Editing an antibody against a carboxypeptidase-like regulatory domain

The binder covers a patch of strands and adjoining loops, rich in aromatic and amide side chains, on the carboxypeptidase-like regulatory domain-containing protein of Filimonas zeae. All structures and outcomes here come from computed models of the interface, not from measurement.

Target sequence: MLSGHVTTIYGAPLAGVQVNVVGYNLQTYTDGQGFYLFTNVPAAATKLFFNFIGYYPYEYLLNPFSHIYNLEMEWYTDEEWIFGSKKNNLVN

Starting antibody Fv: VH: QVQLQESGPGLVAPSQSLSITCTVSGFSLTSYFVNWVRQPPGKGLEWLGMIFDDGRTLYNSALKSRLSISKDNSKSQVFLKMNSLHTDDTARYYCARVKQNSLEYWGQGTTLTVSS VL: DIVLTQSPASLSASVGETVTITCRASGNIYNVLAWYQQKQGKSPQLLVYSGSNLADGVPSRFSGSGSGTQYSLKINSLQPEDFGSYYCQHAYLRYITFGGGTKLEIK

This is the structural model for those sequences.
């Protein structure tokens, strides 16, 4: 069983985030409080993948000692700042 | 009931600017993202950009220099503006709401013709 | 940027036939893929999200499959209302990108 909460970098819950068990056809979505739950996860699973339209995707390595994986997601931006420069936001 | 409806000028001359309004009902613009998509006659779908619930925007990189998306939350309206129109901008323009990384609700679209 | 290539671009089929439309991504999109149907003169309608999940009200004769870079939409036992255009779409990374479309025409 794996679960967690997904929020913005400011702590606001994100609903509708896709959470995949990588390498399996197994996915769920966060609810209105940003909560997701997998009741059964294959023992060979090693990663979770998080995607939400307009946000940077994230790959989380599974740890055999943890069943809770919380994530703060960062959104994309194209806007430049008036008083300073923000370098290109896309660094993989 | 979720609805989106586009309205625009219909016909515009080249080099002028476009302004199209998406009026939404059944949901709040402070809680959902709205996207713009266009379709030239007989051609496929092209994503133009989106506006987030908090007002941040993201644009198709090929069109970014000519696009501006804004909204008025109190009027339930999203605005698409495009400068320096070409005849290639002739298309049907749609607004759509995001759910689960997909565009679940679409407006009927409005046709823009760019012609001298 | 990840490009979607749909094939075929057009397809003729008869009512009752089974057809498959493919969508290839230039890189892994982790099932962040949707399928849309567009009937002539109408707005697109969501059929499938997350690679294989049917949207509400979509008939079970539609199915999506695939993973990684290869995705398919299958339509079993075509009905008269199924003719039109079909588009795949990904929302991986910062962009929404559509495939080029597949026209499905009556034979």

Numbering runs sequentially along each chain, without an antibody numbering scheme. Binder residues are marked heavy-chain or light-chain, and unmarked residues are the target's. Each mutant is made from and compared with the incumbent, the best design so far.

What happens with light-chain Y to G at position 30 (CDR-L1) and Y to H at position 92 (CDR-L3)?

Result: The pair is predicted to be harmless, and the incumbent stays. Both tyrosines lay against target F49, with light-chain Y92 also on P57 and the light-chain Y30 backbone hydrogen bonding to Q18 and N20. Their replacements only graze the target. New hydrogen bonds, from light-chain N31 to Q27 and from the light-chain L93 backbone to G54, may compensate.

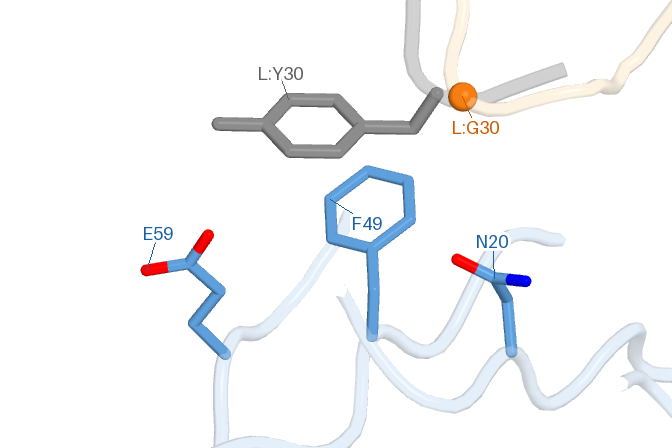
Light-chain Y to G at position 30 near target N20, F49 and E59, with the old side chain gray, the new one orange and target residues blue. Throughout, dashed lines are the polar contacts of just the one model drawn; the text counts only contacts that most of the models share.

How does light-chain Y to A at framework position 49 fare?

Result: It ranks about level and is not kept. The tyrosine rested on target Y29, whereas alanine makes no lasting contact. That aromatic pairing seems dispensable, perhaps because heavy-chain Q100 also covers Y29.

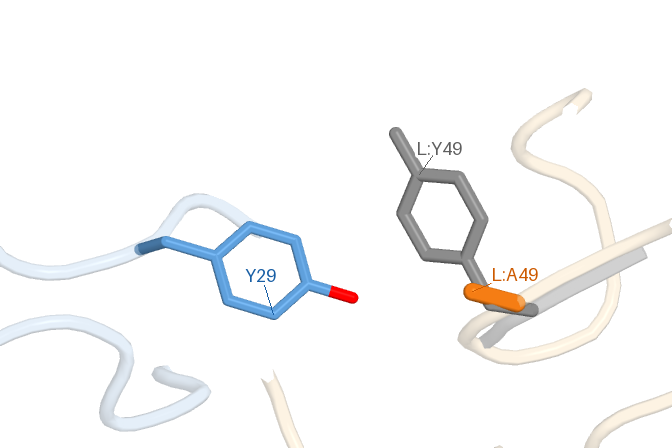
Light-chain Y to A at position 49, with target Y29.

What follows from heavy-chain F to H at position 33, in CDR-H1?

Result: Predicted binding is about the same, so the incumbent remains. Phenylalanine sat against target F52, I53 and Y55, while the more polar histidine only brushes F52 and I53. Close packing from this position is apparently not essential.

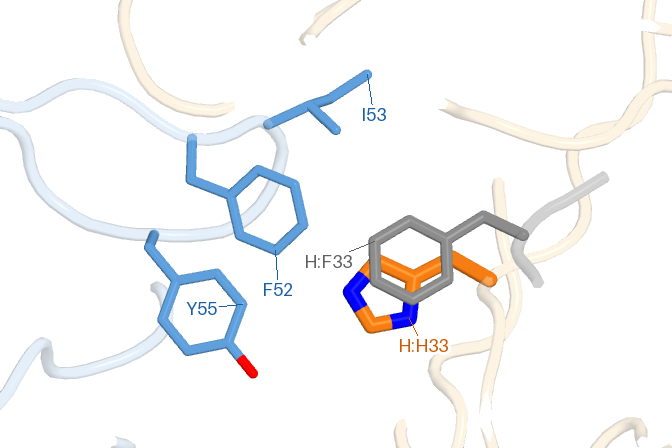
Heavy-chain F to H at position 33, with target F52, I53 and Y55.

What does light-chain N to S at position 31, in CDR-L1, do?

Result: The edit is predicted to be harmless and is left behind. Asparagine merely skimmed target Q18, N20, N25 and Q27, and serine skims only Q18. There was probably little to lose.

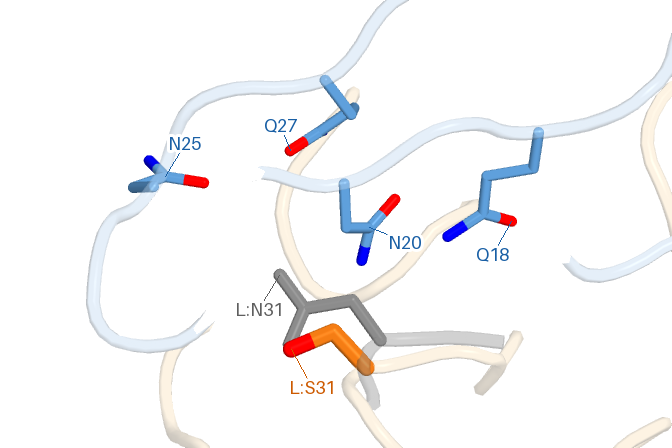
Light-chain N to S at position 31, with target Q18, N20, N25 and Q27.

How do heavy-chain R to E at position 56 (CDR-H2) and light-chain V to S at position 32 (CDR-L1) fare together?

Result: This mutant ranks lower and is dropped. The arginine lay against target W75 and the valine against N51, but the mutant cannot be placed reliably on the target. Arginine generally suits a tryptophan face better than glutamate does, though either edit could be responsible.

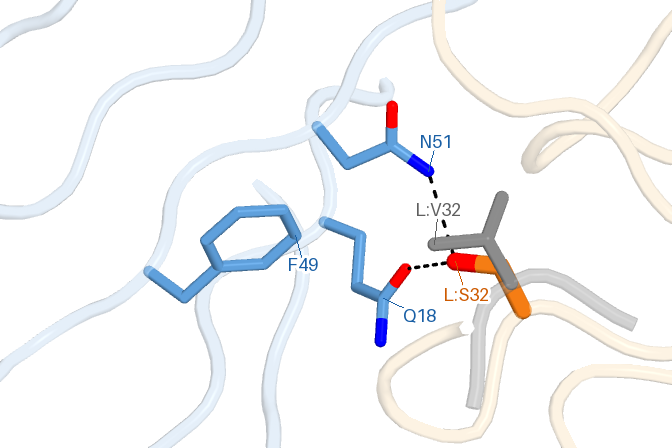
Light-chain V to S at position 32, with target Q18, F49 and N51.

What about heavy-chain R to F at position 56 and L to I at position 58, both in CDR-H2?

Result: The pair is predicted to be harmful and is discarded. The original residues leaned on target W75 and Y76, respectively. Phenylalanine gives up charge and flexibility, and isoleucine branches closer to the backbone, but without a dependable model of the complex neither explanation can be checked.

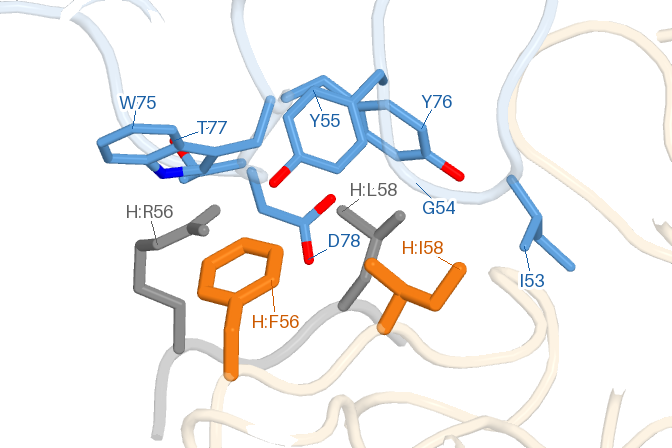
Heavy-chain R to F at position 56 and L to I at position 58, with target residues including Y55, W75 and Y76.

Where do light-chain Y to F at position 92 and R to D at position 94, both in CDR-L3, leave the design?

Result: It is a poorer predicted binder, and the incumbent stays. The tyrosine met target F49 and P57, while the arginine rested on Y76 and bonded to it through the backbone. The edits remove a hydroxyl and reverse a charge, but the mutant's placement is too uncertain to show which matters.

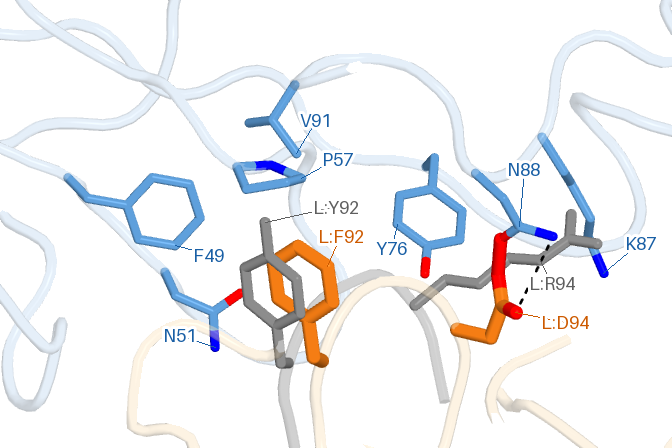
Light-chain Y to F at position 92 and R to D at position 94, with target residues including F49, P57 and Y76.

What happens with light-chain Y to M at position 30?

Result: The ranking hardly moves, and the edit is not adopted. Methionine keeps the backbone hydrogen bond to target N20 and the contact with F49, loses the bond to Q18, and reaches V22. A flexible nonpolar chain seems an adequate substitute for the ring in this design.

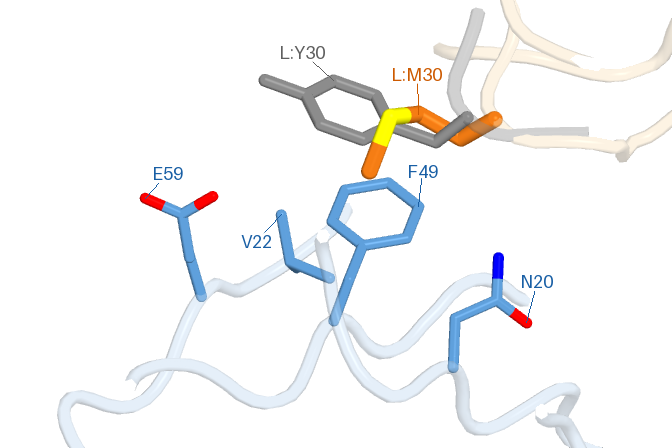
Light-chain Y to M at position 30, with target N20, V22, F49 and E59.

How does light-chain V to N at position 32 fare?

Result: It is predicted to bind better and becomes the incumbent. Valine pressed against target N51, whereas asparagine only lightly touches Q18 and N51. An amide may suit these polar neighbours, but the clearer changes lie elsewhere. The light-chain L93 backbone bonds to that of G54, light-chain Y92 bonds to target N92, and heavy-chain F52 shifts from Y55 to I53. Heavy-chain L58 and V98 lose their hold on Y76 and I53, respectively. The gain may come from this resettling.

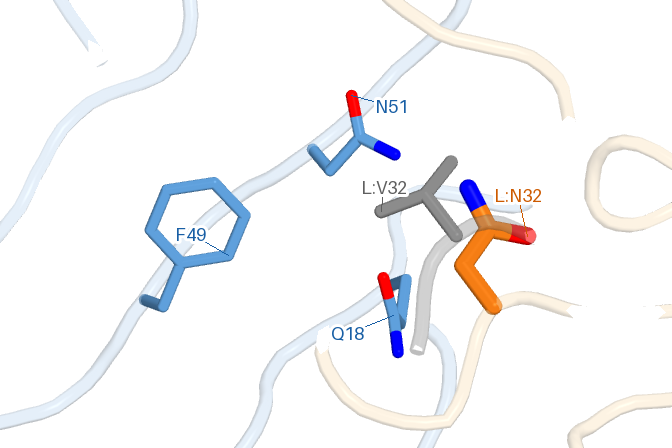
Light-chain V to N at position 32, with target Q18, F49 and N51.

What do light-chain L to F at position 93 and Y to L at position 95, both in CDR-L3, do?

Result: They are predicted to be harmless and are not carried forward. Phenylalanine keeps leucine's backbone bond to target G54 and its contacts with Y56 and Y76, adding Y55 and P57. Light-chain position 95 just grazes I53 either way, and the bond to target N92 disappears. Broader packing brings no net benefit here.

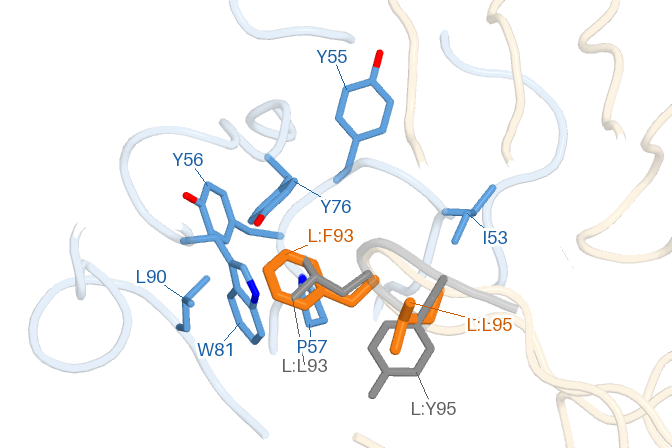
Light-chain L to F at position 93 and Y to L at position 95, with target residues including I53, Y56, P57 and Y76.

What follows from heavy-chain R to F at position 56 and N to W at position 101 (CDR-H3)?

Result: The mutant ranks far lower and is set aside. In the incumbent, the arginine hydrogen bonds to target Y55 and lies on W75, while the asparagine bonds to the I53 backbone. No trustworthy arrangement emerges for the mutant. Tryptophan may be too bulky for the asparagine's place, but the edits cannot be separated.

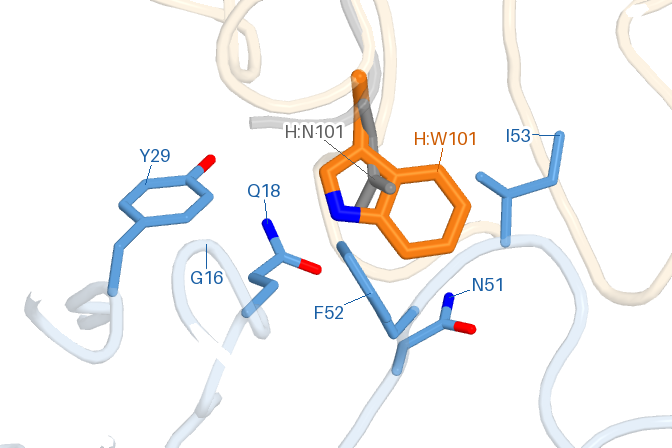
Heavy-chain N to W at position 101, with target residues including Q18, N51, F52 and I53.

How do light-chain N to Y at position 31 and L to K at position 93 fare?

Result: The pair is predicted to be helpful, and this mutant becomes the incumbent. The asparagine had come to hydrogen bond with target N25 and Q27. Tyrosine lies across Y24, N25 and Q27 and bonds to the N25 backbone, plausibly suiting a patch that is both aromatic and polar. Lysine keeps the G54 backbone bond and the Y76 contact, trading Y56 for P57. Hydrogen bonds also appear from light-chain Y30 to E59, light-chain N32 to Q18 and heavy-chain N101 to the N51 backbone. Neither edit can take sole credit.

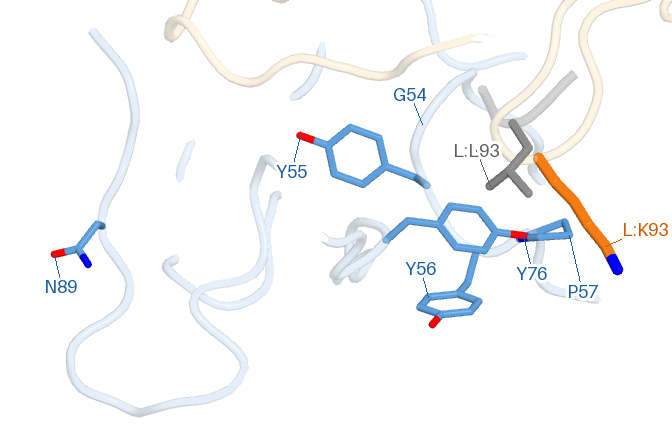
Light-chain L to K at position 93, with target residues including G54, Y56, P57 and Y76.

What does light-chain R to D at position 94 do by itself?

Result: Predicted binding is essentially unchanged, so the edit is not kept. Aspartate rests on target Y76 as arginine did, although light-chain N32 loses touch with N51. Positive charge seems unnecessary here. The earlier setback with this edit may therefore reflect its partner at light-chain position 92, the combination, or the older background.

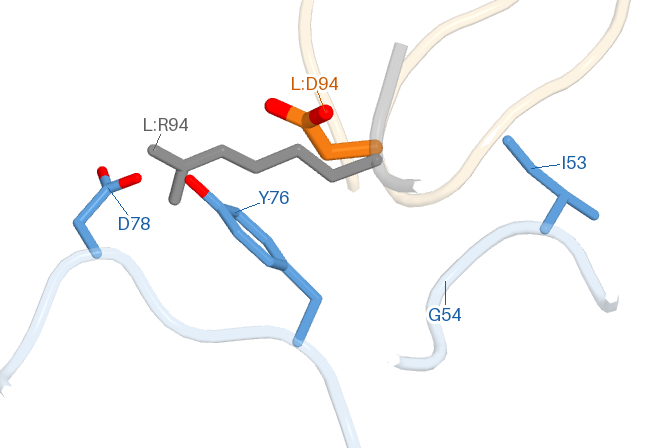
Light-chain R to D at position 94, with target I53, G54, Y76 and D78.

What about light-chain Y to A at position 30?

Result: The edit is predicted to be harmful, and the incumbent holds. Alanine retains the backbone bond to target Q18 and contact with F49, but loses V22 and the hydrogen bond to E59. Light-chain N32 also loses its bonds to Q18 and N51. Glycine and methionine were tolerated here before the E59 bond formed, so the tyrosine may matter more in the present arrangement.

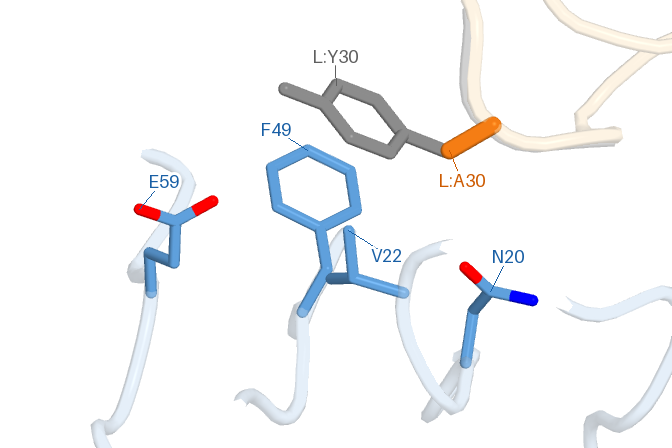
Light-chain Y to A at position 30, with target N20, V22, F49 and E59.

What happens with heavy-chain M to V at position 50 (CDR-H2) and Q to V at position 100 (CDR-H3)?

Result: This mutant is predicted to bind worse and is dropped. Methionine reached target I53, which the shorter valine no longer steadily does, while heavy-chain position 100 still meets Y29. Light-chain N32 loses its bonds to Q18 and N51, and a new salt bridge from light-chain R94 to D78 evidently does not compensate. Uncovering I53 is a plausible cost, though it is not isolated.

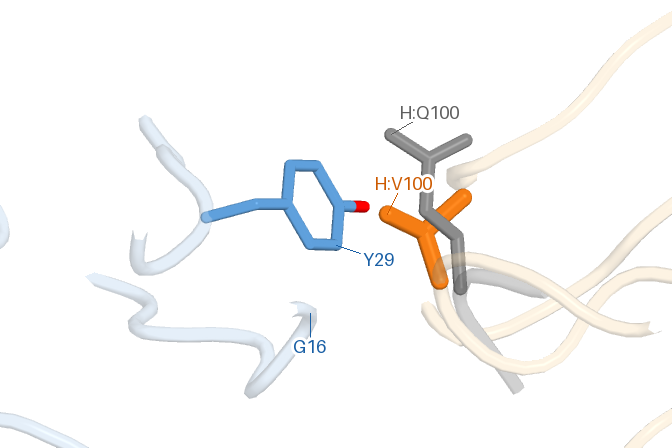
Heavy-chain Q to V at position 100, with target G16 and Y29.

How does heavy-chain V to L at position 98, in CDR-H3, fare?

Result: It ranks higher and takes over as the incumbent. Valine no longer had a stable target contact, and the longer leucine just reaches I53. Heavy-chain L58 now settles on I53 and W75, and light-chain Y30 on N20. Meanwhile heavy-chain F33 leaves I53, heavy-chain F52 leaves G54, and heavy-chain N101 loses its N51 bond. Leucine's own contact is faint, so the benefit may lie in repacking around I53.

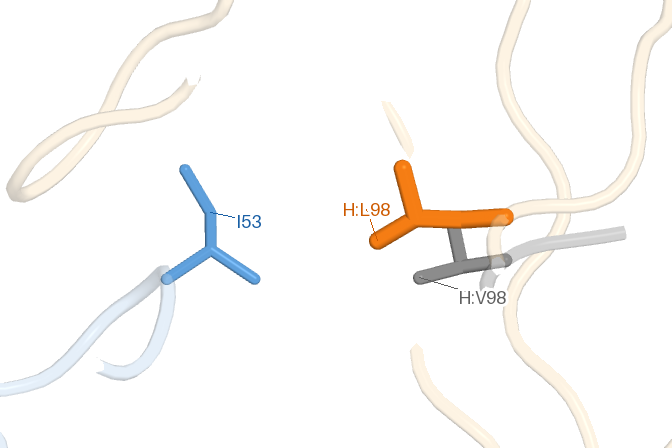
Heavy-chain V to L at position 98, with target I53.

What follows from heavy-chain Q to K at position 100 and light-chain Y to N at position 31?

Result: The mutant is a poorer predicted binder and is not kept. Lysine rests on target Y29 as glutamine did, but asparagine only skims the Y24, N25 and Q27 patch that tyrosine covered. This fits a useful role for the ring, although the added charge could also contribute.

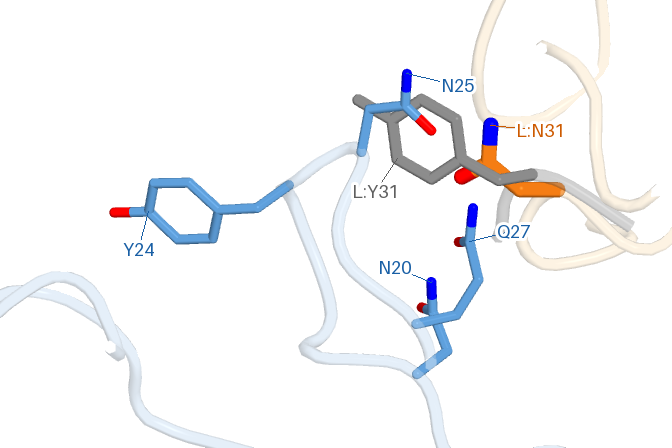
Light-chain Y to N at position 31, with target N20, Y24, N25 and Q27.

The overall best design carries light-chain V to N at position 32, N to Y at position 31 and L to K at position 93, plus heavy-chain V to L at position 98. It is predicted to bind far better than the starting antibody, and its interface is modelled with confidence.

Final sequence: VH: QVQLQESGPGLVAPSQSLSITCTVSGFSLTSYFVNWVRQPPGKGLEWLGMIFDDGRTLYNSALKSRLSISKDNSKSQVFLKMNSLHTDDTARYYCARLKQNSLEYWGQGTTLTVSS VL: DIVLTQSPASLSASVGETVTITCRASGNIYYNLAWYQQKQGKSPQLLVYSGSNLADGVPSRFSGSGSGTQYSLKINSLQPEDFGSYYCQHAYKRYITFGGGTKLEIK

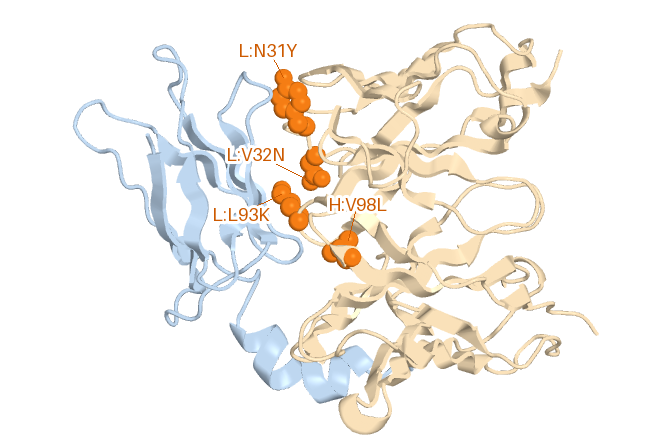
The whole final complex, with the target pale blue, the binder pale orange and side chains that differ from the start as orange spheres.

For this target, the predictions favor nonpolar cover around I53, supplied by heavy-chain M50, F52 and L58, with leucine preferred to valine at heavy-chain position 98. Beside them, heavy-chain R56 lies on W75 and bonds to Y55. Every mutant replacing it ranks lower, though each carries another edit.

On the light chain, they favor side chains that can both pack and hydrogen bond: tyrosine at position 30 for V22, F49 and E59, and probably tyrosine at position 31 for Y24, N25 and Q27. Asparagine is preferred to valine at position 32. Backbone bonds from light-chain S50 to Q27, light-chain A91 to N51 and light-chain K93 to G54 help position the loops, while light-chain Y92 covers P57. Light-chain positions 49 and 94 and heavy-chain position 33 appear more forgiving in the designs where they were edited alone.

The predictions argue against shrinking light-chain Y30 once it engages E59. More tentatively, since the evidence comes from paired edits, they disfavor losing the ring at light-chain position 31, shortening heavy-chain M50, replacing heavy-chain R56 or Q100, and putting a bulky ring at heavy-chain position 101.